# A nanobody against an archaeal MarR regulator

How can a nanobody grip a mostly helical surface where charged, polar and oily side chains lie side by side? The target, an archaeal MarR family transcriptional regulator, presents lysines, acids, amides and leucines together, and burying any polar group costs it its water.

Target sequence: MRISKEKKDKISEQILAYLYSINPKPAFTAHIAREIARDEEFVKKLLMKLKKKGLVTQIKKNPQGIDYSRRIRWKLSSQAYKIYKQNQ

Starting nanobody: QVQLQESGGGLVQAGGSLRLSCAASGRTDAPIFMGWFRQAPGKEREFVAAVLLVIGKTYNADSVKGRFTISRDNAKNTVSLQMNSLKPEDTAVYYCAALAYFEELNEFEEYWGQGTQVTVSS

The predicted pose of the binder on its target:
């Protein structure tokens, strides 16, 4: 929906802070959305944007390449974790 | 590729101020962090400040908190470092740095400016 850039940035920061706090455990999209009290599909859109910028990674378990995207999990990329840790 | 151009260094008295600027050119959509490091003679390069460009979150080393402020201008692909209450121990070569992410390659690359000297006299 129409949400300001400023608000999207704040929610994105909440996502990154949460993923930092549980690292190295990944989290399901639904769990992240529940923790920050936001719509799951909206949170997924933000996570995809953060992934495109190299800040988070998707976790898919199947080595045969079959996509189990119904239950996608997320964690910080190694680079994002290092930067967040440096500033704690 | 990304090129970084620094400006604003110089000589200043203790307690004074300087403002450094760093402009990015080339693949200006690739940087995800931009910031500043510094290196005094005989010491290792150290982190000063950075901004996470996608969300505007800033980070400062403890040694400069409250004195230095990093800011960005995404329309001009520029970050600036406002340095206040300067001390002789802030004397160093200040380097602009960027961490870029190239999604098509799934690769990270670091880019560095040439450095600008900041000298703080007592």
């Amino acid at each position: 929906m129409r949400i300001s850039k400023e608000k999207k940035d704040k929610i994105s920061e909440q996502i990154l802070a949460y993923l930092y706090s549980i690292n190295p455990k990944p989290a399901f999209t639904a769990h992240i959305a529940r923790e920050i009290a936001r719509d799951e599909e909206f949170v997924k859109k933000l996570l995809m944007k953060l992934k495109k910028k190299g800040l988070v990674t998707q976790i898919k378990k199947n080595p045969q390449g079959i996509d189990y995207s119904r239950r996608i999990r997320w964690k910080l990329s190694s680079q994002a974790y290092k930067i967040y840790k440096q500033n704690q | 590729q990304v090129q970084l151009q620094e400006s604003g260094g110089g000589l200043v008295q203790a307690g004074g101020s300087l403002r450094l600027s760093c402009a990015a050119s080339g693949r200006t959509d690739a940087p995800i962090f931009m910031g500043w490091f510094r290196q005094a003679p005989g010491k290792e390069r150290e982190f000063v400040a950075a901004v996470l460009l996608v969300i505007g979150k800033t980070y400062n080393a403890d040694s400069v908190k409250g004195r230095f402020t990093i800011s960005r201008d995404n329309a001009k692909n520029t970050v600036s470092l406002q340095m206040n209450s300067l001390k002789p121990e802030d004397t160093a070569v200040y380097y602009c740095a960027a961490l870029a992410y190239f999604e098509e390659l799934n690769e990270f690359e670091e880019y560095w400016g040439q450095g600008t000297q900041v000298t703080v006299s007592s």

All structures and binding effects here are inferred by computation, not observed. Numbering runs sequentially along each chain rather than by an antibody scheme. Mutations are always in the nanobody, and target residues are marked as such. Each design is made from and compared with the template, the best design so far.

## CDR contacts around target L55

Q: I32 in CDR1 rests on target K53, while V54 in CDR2 grazes several residues, including target L50, K53 and L55. Indicate whether I32V/V54A raises, lowers or preserves predicted binding.

A: It lowers it. V32 shifts to target L55, and A54 loses touch with target K49, L50 and K53. Shortening both side chains probably leaves this patch less well covered.

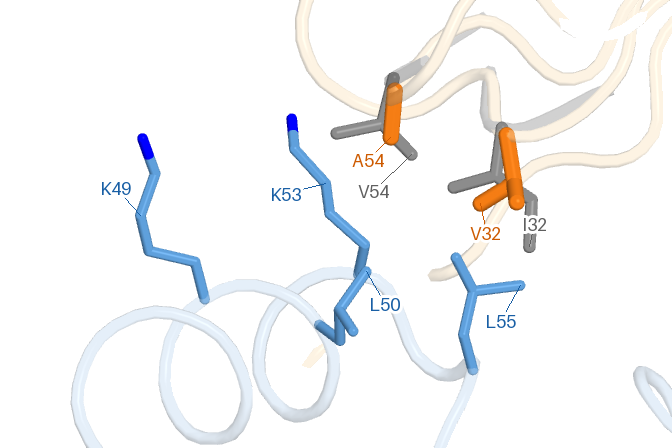
V54A and I32V near target K49, L50, K53 and L55, with old side chains gray, new ones orange and target residues blue. Each close-up shows one of several predicted models, with close polar atoms joined by dashes; the text follows the consensus of the predictions, so the two can differ.

Q: L52 in CDR2 lies against target L55, and F108 in CDR3 against target G54 and Q79. So if I introduce L52M/F108H, does predicted binding go down?

A: No, it goes up, and this becomes the template. M52 reaches target L16, while F33 and V54 settle onto target L55. H108 keeps the old ring's contacts and hydrogen-bonds to the target G54 backbone, which phenylalanine's ring cannot do. Either mutation could be responsible.

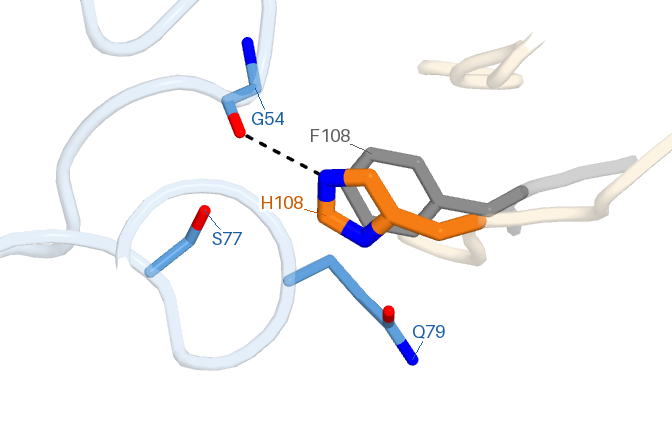
F108H beside target G54, S77 and Q79.

Q: F33 in CDR1 covers target L55 and I83, and I55 in CDR2 meets target D9 and E13. Going by the prediction, would you keep F33Y/I55T or drop it?

A: Keep it as the new template; predicted binding improves. Y33 stays on target I83 and hydrogen-bonds to target N87. T55 sits against target S12 and E13, hydrogen-bonding to the latter. The hydroxyls plausibly suit these polar neighbors, although K57 loses its salt bridge to target E13.

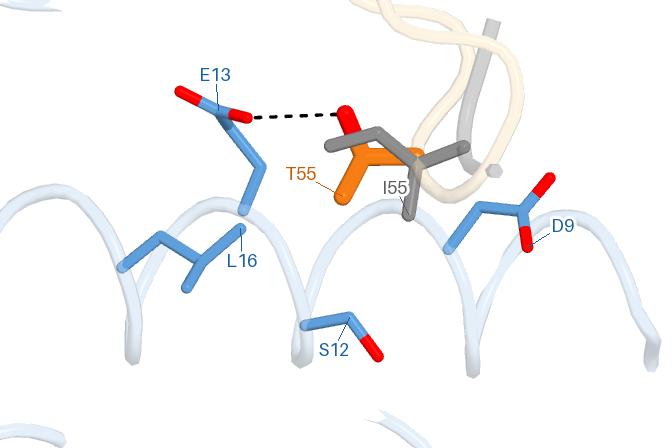
I55T with target D9, S12, E13 and L16.

## The flanks at target E13, K52 and N87

Q: I32 contacts target K53 and L55, Y59 in CDR2 leans on target N87, and E103 in CDR3 forms a salt bridge with target K52. Does I32N/Y59T/E103D bring about stronger predicted binding?

A: No, it weakens sharply, and no reliable binding arrangement emerges. Lost nonpolar surface or the shorter acid could be to blame.

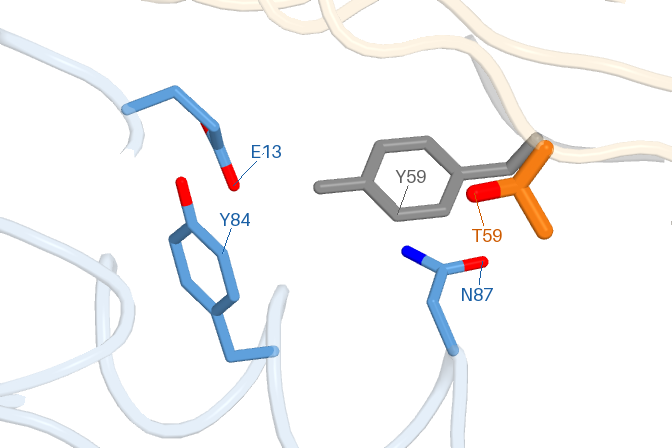
Y59T, overlaid on the template's pose, near target E13, Y84 and N87.

Q: K57 in CDR2 lies against target E13, while F102 in CDR3 has no lasting target contact. Explain whether K57R/F102Y gains or loses predicted affinity.

A: It loses affinity. R57 forms a salt bridge with target E13, and Y102 still makes no steady contact. These contacts do not explain the loss, but an added salt bridge evidently guarantees nothing.

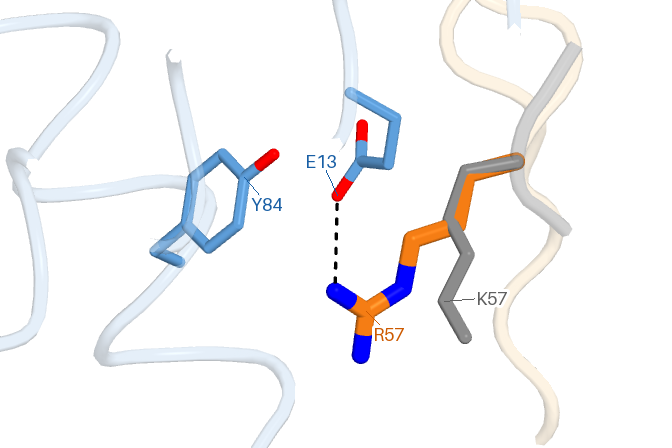
K57R beside target E13 and Y84.

Q: I32 touches target K53 and L55, and Y101 in CDR3 spans target K52, K53 and G54. If I32T/Y101F were made, would you expect a stronger or weaker binder?

A: Weaker, by the prediction. F101 keeps the same neighbors, but T32 retains only target K53. The lost leucine contact is a plausible cause, though the missing tyrosine hydroxyl may also matter.

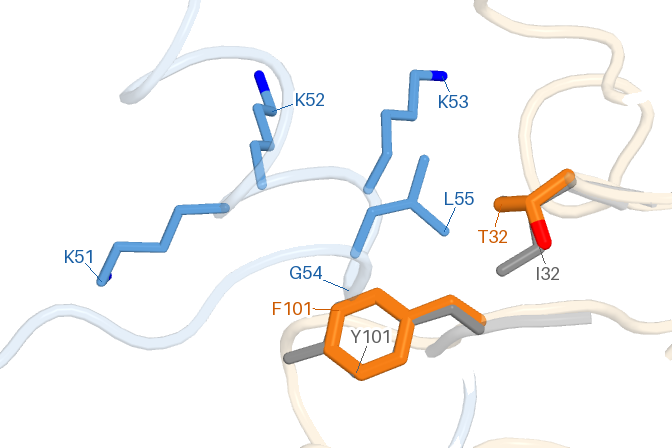
Y101F and I32T along target K51, K52, K53, G54 and L55.

Q: Y33 contacts target I83 and N87, M52 rests on target L55 and I83, and E103 pairs with target K52. Indicate whether Y33L/M52L/E103P raises, lowers or preserves predicted binding.

A: It lowers it. L33 keeps target I83 and L52 keeps target L55, but P103 only brushes target K52. The salt bridge disappears, as do the hydrogen bonds from positions 33 and 108, probably outweighing V54's new contacts with target K49 and L50.

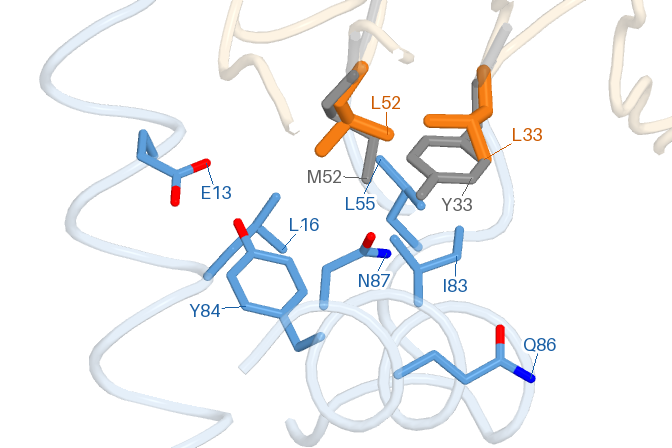
M52L and Y33L among target E13, L16, L55, I83, Y84, Q86 and N87.

## The target's lysine stretch and C-terminal helix

Q: T55 hydrogen-bonds to target E13, L99 in CDR3 skims target Q79 and I83, and Y101 covers target K52 to G54. So if I introduce T55N/L99F/Y101L, does predicted binding go down?

A: Yes, it drops steeply, and the nanobody cannot be placed with confidence. Losing the flat ring at 101 or crowding position 99 might explain this.

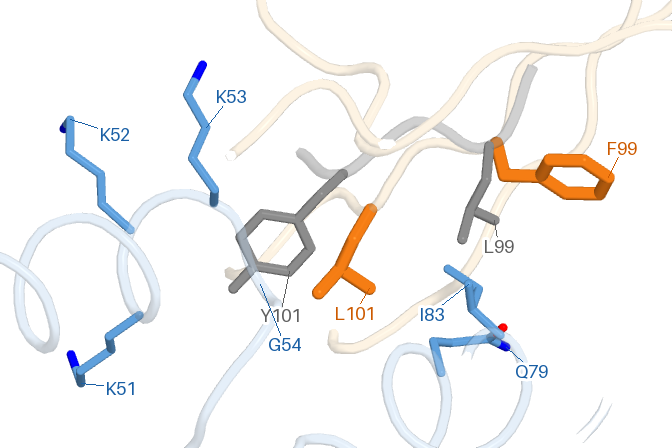
Y101L and L99F, overlaid on the template's pose, near target K51 to G54, Q79 and I83.

Q: I32 sits on target K53 and L55, and Y59 on target N87. Would you keep I32E/Y59L or drop it?

A: Drop it; predicted binding suffers badly, with no dependable docking. An acid might seem to suit a lysine, but isoleucine probably uses the lysine's hydrocarbon stem and the adjoining leucine. Removing the ring at 59 may contribute too.

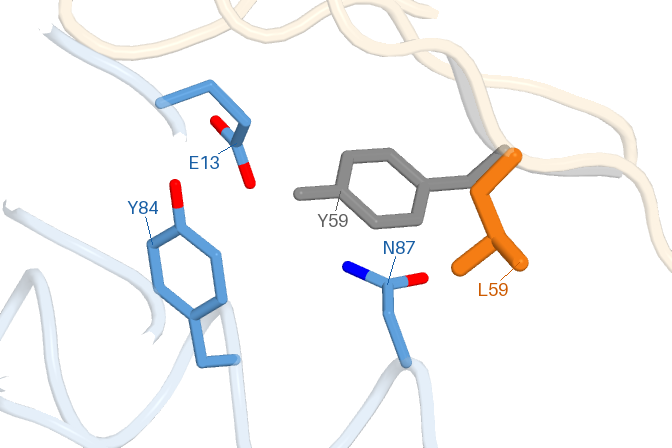
Y59L, overlaid on the template's pose, near target E13, Y84 and N87.

Q: Y101 lies across target K52 to G54, and E103 pairs with target K52. Does Y101E/E103I bring about stronger predicted binding?

A: No, it weakens greatly, leaving the complex uncertain. Moving the acid sacrifices both the ring and the existing salt bridge, and nearby positive charge apparently cannot compensate.

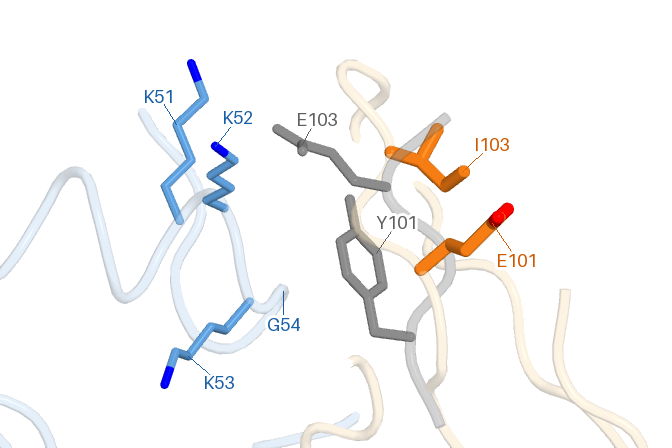
Y101E and E103I beside target K51, K52, K53 and G54.

Q: Y33 meets target I83 and N87, Y59 also meets target N87, and L99 grazes target Q79 and I83. Explain whether Y33W/Y59V/L99D gains or loses predicted affinity.

A: It loses a great deal, and no convincing complex forms. A bulkier ring, a lost ring and a charge beside nonpolar target I83 are all possible causes.

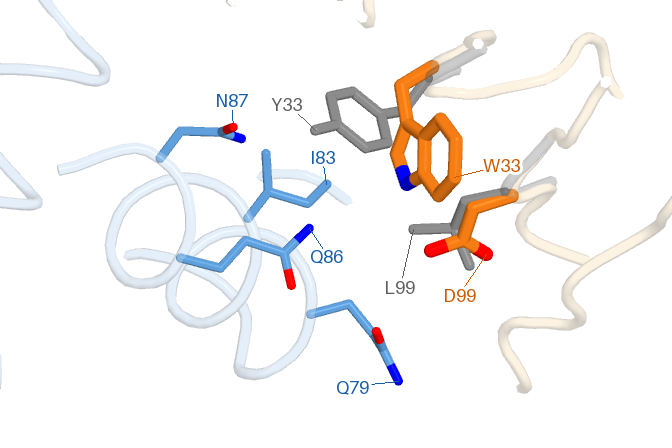
Y33W and L99D, overlaid on the template's pose, near target Q79, I83, Q86 and N87.

Q: Y33 rests on target I83 and bonds to target N87, while E103 pairs with target K52. If Y33L/E103P were made, would you expect a stronger or weaker binder?

A: Much weaker, by the prediction. L33 and P103 scarcely reach target I83 and K52, and H108 loses its hydrogen bond to target G54. The earlier design that also carried M52L fell less, so leucine at 52 seems to cushion this pair.

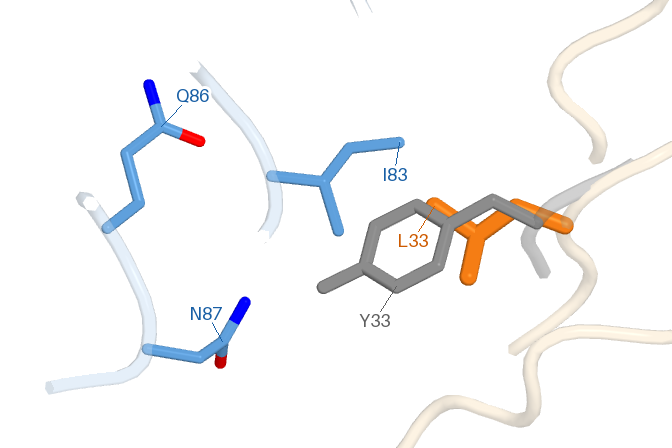
Y33L near target I83, Q86 and N87.

Q: With Y33 still on target I83 and N87, and E103 on target K52, indicate whether Y33F/E103P raises, lowers or preserves predicted binding.

A: It lowers it markedly. F33 holds target I83 without the hydrogen bond, M52 loses that isoleucine, and P103 hardly meets target K52. Retaining a ring does not rescue the design. Suspicion falls on proline, which removes a charge and constrains the loop, but it is never tested alone.

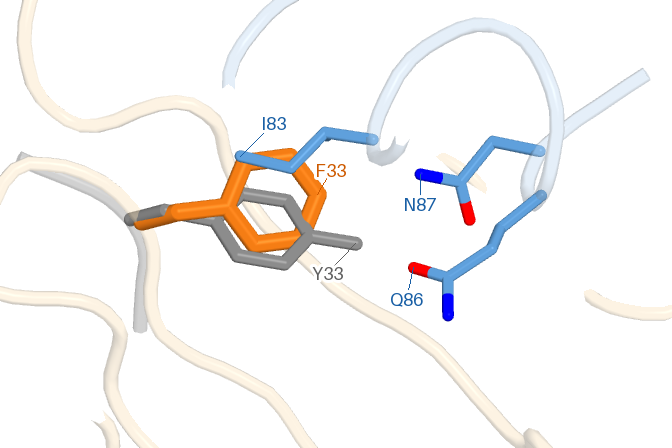
Y33F near target I83, Q86 and N87.

Q: D29 in CDR1 makes a backbone hydrogen bond with target K53, and E103 pairs with target K52. So if I introduce D29S/E103D, does predicted binding go down?

A: Yes, it drops heavily, and the binding mode becomes unclear. Aspartate may be too short to reach target K52, or losing D29's charge may weaken attraction to these lysines.

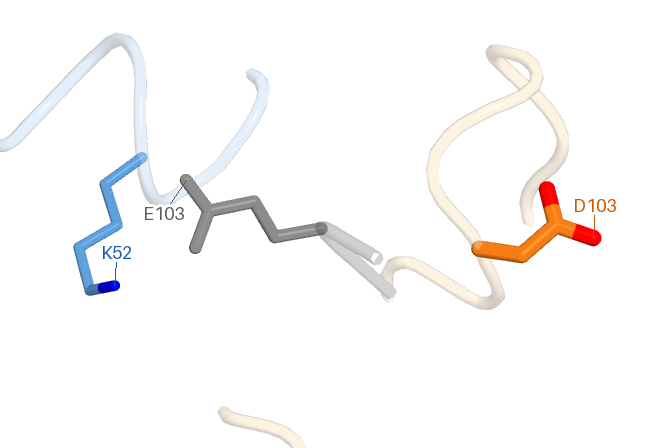
E103D, overlaid on the template's pose, beside target K52.

## CDR2 and the surrounding loops

Q: T55 nestles against target S12 and E13, and Y101 against target K52 to G54. Would you keep T55R/Y101E or drop it?

A: Drop it; predicted binding is far poorer, with no trustworthy placement. Both new charges look complementary to the target, yet arginine may be too large and glutamate cannot reproduce a ring's packing.

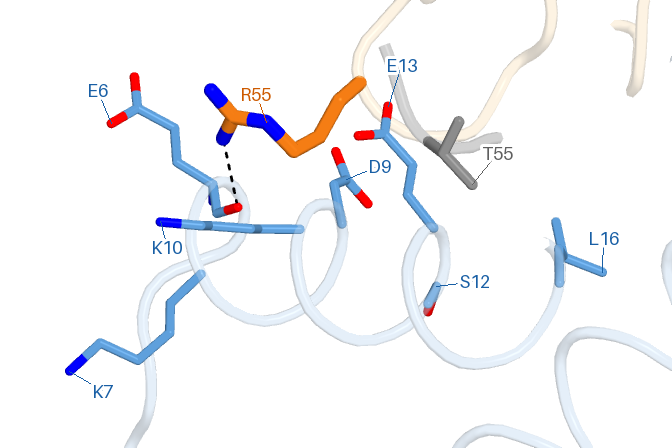
T55R near target E6, K7, D9, K10, S12, E13 and L16.

Q: P31 in CDR1 and F102 have no steady target contacts, while M52 rests on target L55 and I83. Does P31V/M52N/F102Y bring about stronger predicted binding?

A: Yes, and this becomes the template. V31 and Y102 make no lasting contacts, and N52 only brushes target E13, L16 and L55. However, Y33 gains target L55, Y59 gains target I83, and framework F47 reaches target Q86. Hydrogen bonds from D29 and Y33 disappear. The nanobody may be seated better, but no single mutation can take the credit.

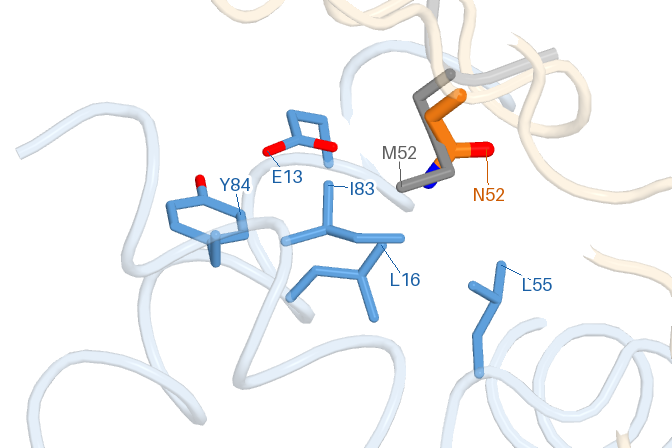
M52N among target E13, L16, L55, I83 and Y84.

Q: V54 now touches target K53 and L55, Y59 covers target I83, Y84 and N87, and L99 meets target Q79. Explain whether V54I/Y59R/L99I gains or loses predicted affinity.

A: It loses substantially, with no well-defined complex. Every design replacing Y59 fares this way, suggesting its ring matters, although other mutations always accompany the change.

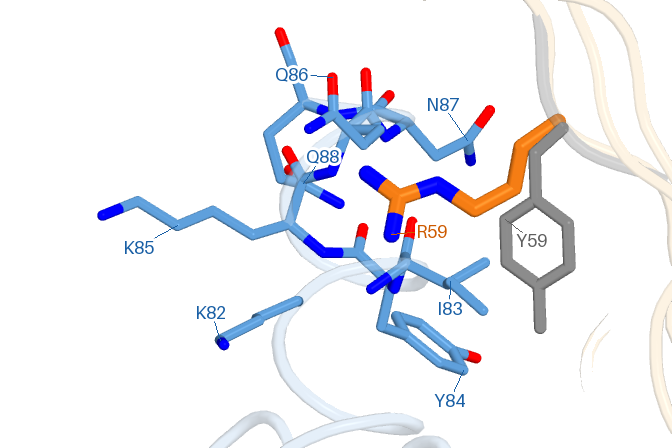
Y59R, overlaid on the template's pose, along target K82 to Q88.

## The whole interface

The best design carries L52N and F108H, F33Y and I55T, and P31V and F102Y. It has a confidently modelled interface and is predicted to bind far better than the starting nanobody.

Final sequence: QVQLQESGGGLVQAGGSLRLSCAASGRTDAVIYMGWFRQAPGKEREFVAAVNLVTGKTYNADSVKGRFTISRDNAKNTVSLQMNSLKPEDTAVYYCAALAYYEELNEHEEYWGQGTQVTVSS

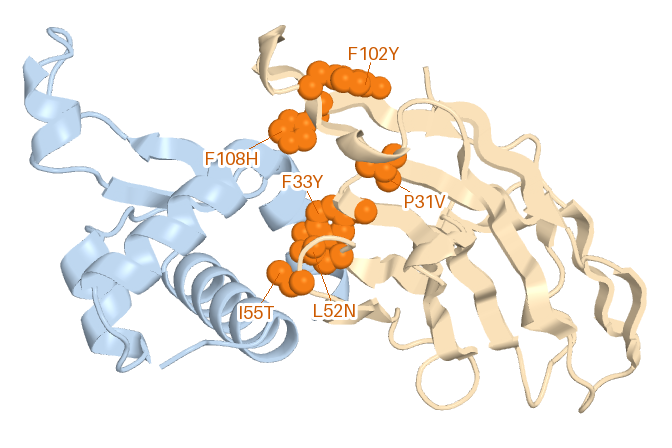
The final complex, target pale blue and nanobody pale orange, with side chains that differ from the start as orange spheres.

Because mutations come in groups, individual preferences remain inferences. The predictions favor nonpolar coverage of target K53 and L55 by I32 and V54, with aromatic rings at three places: Y33 on target L55, A80 and I83; Y59 on target I83, Y84 and N87; and Y101 on target K52 to G54. L99 adds packing against target Q79.

They also favor well-placed polar groups: a small hydroxyl at T55 for target E13, a hydrogen-bonding ring at H108 for target G54 and Q79, and glutamate at 103 beside target K52. Position 52 need not be hydrophobic. The predictions argue against shrinking the side chains at 32 and 54, shortening or removing the acid at 103, and trading packing residues for charges merely because an opposite charge lies nearby.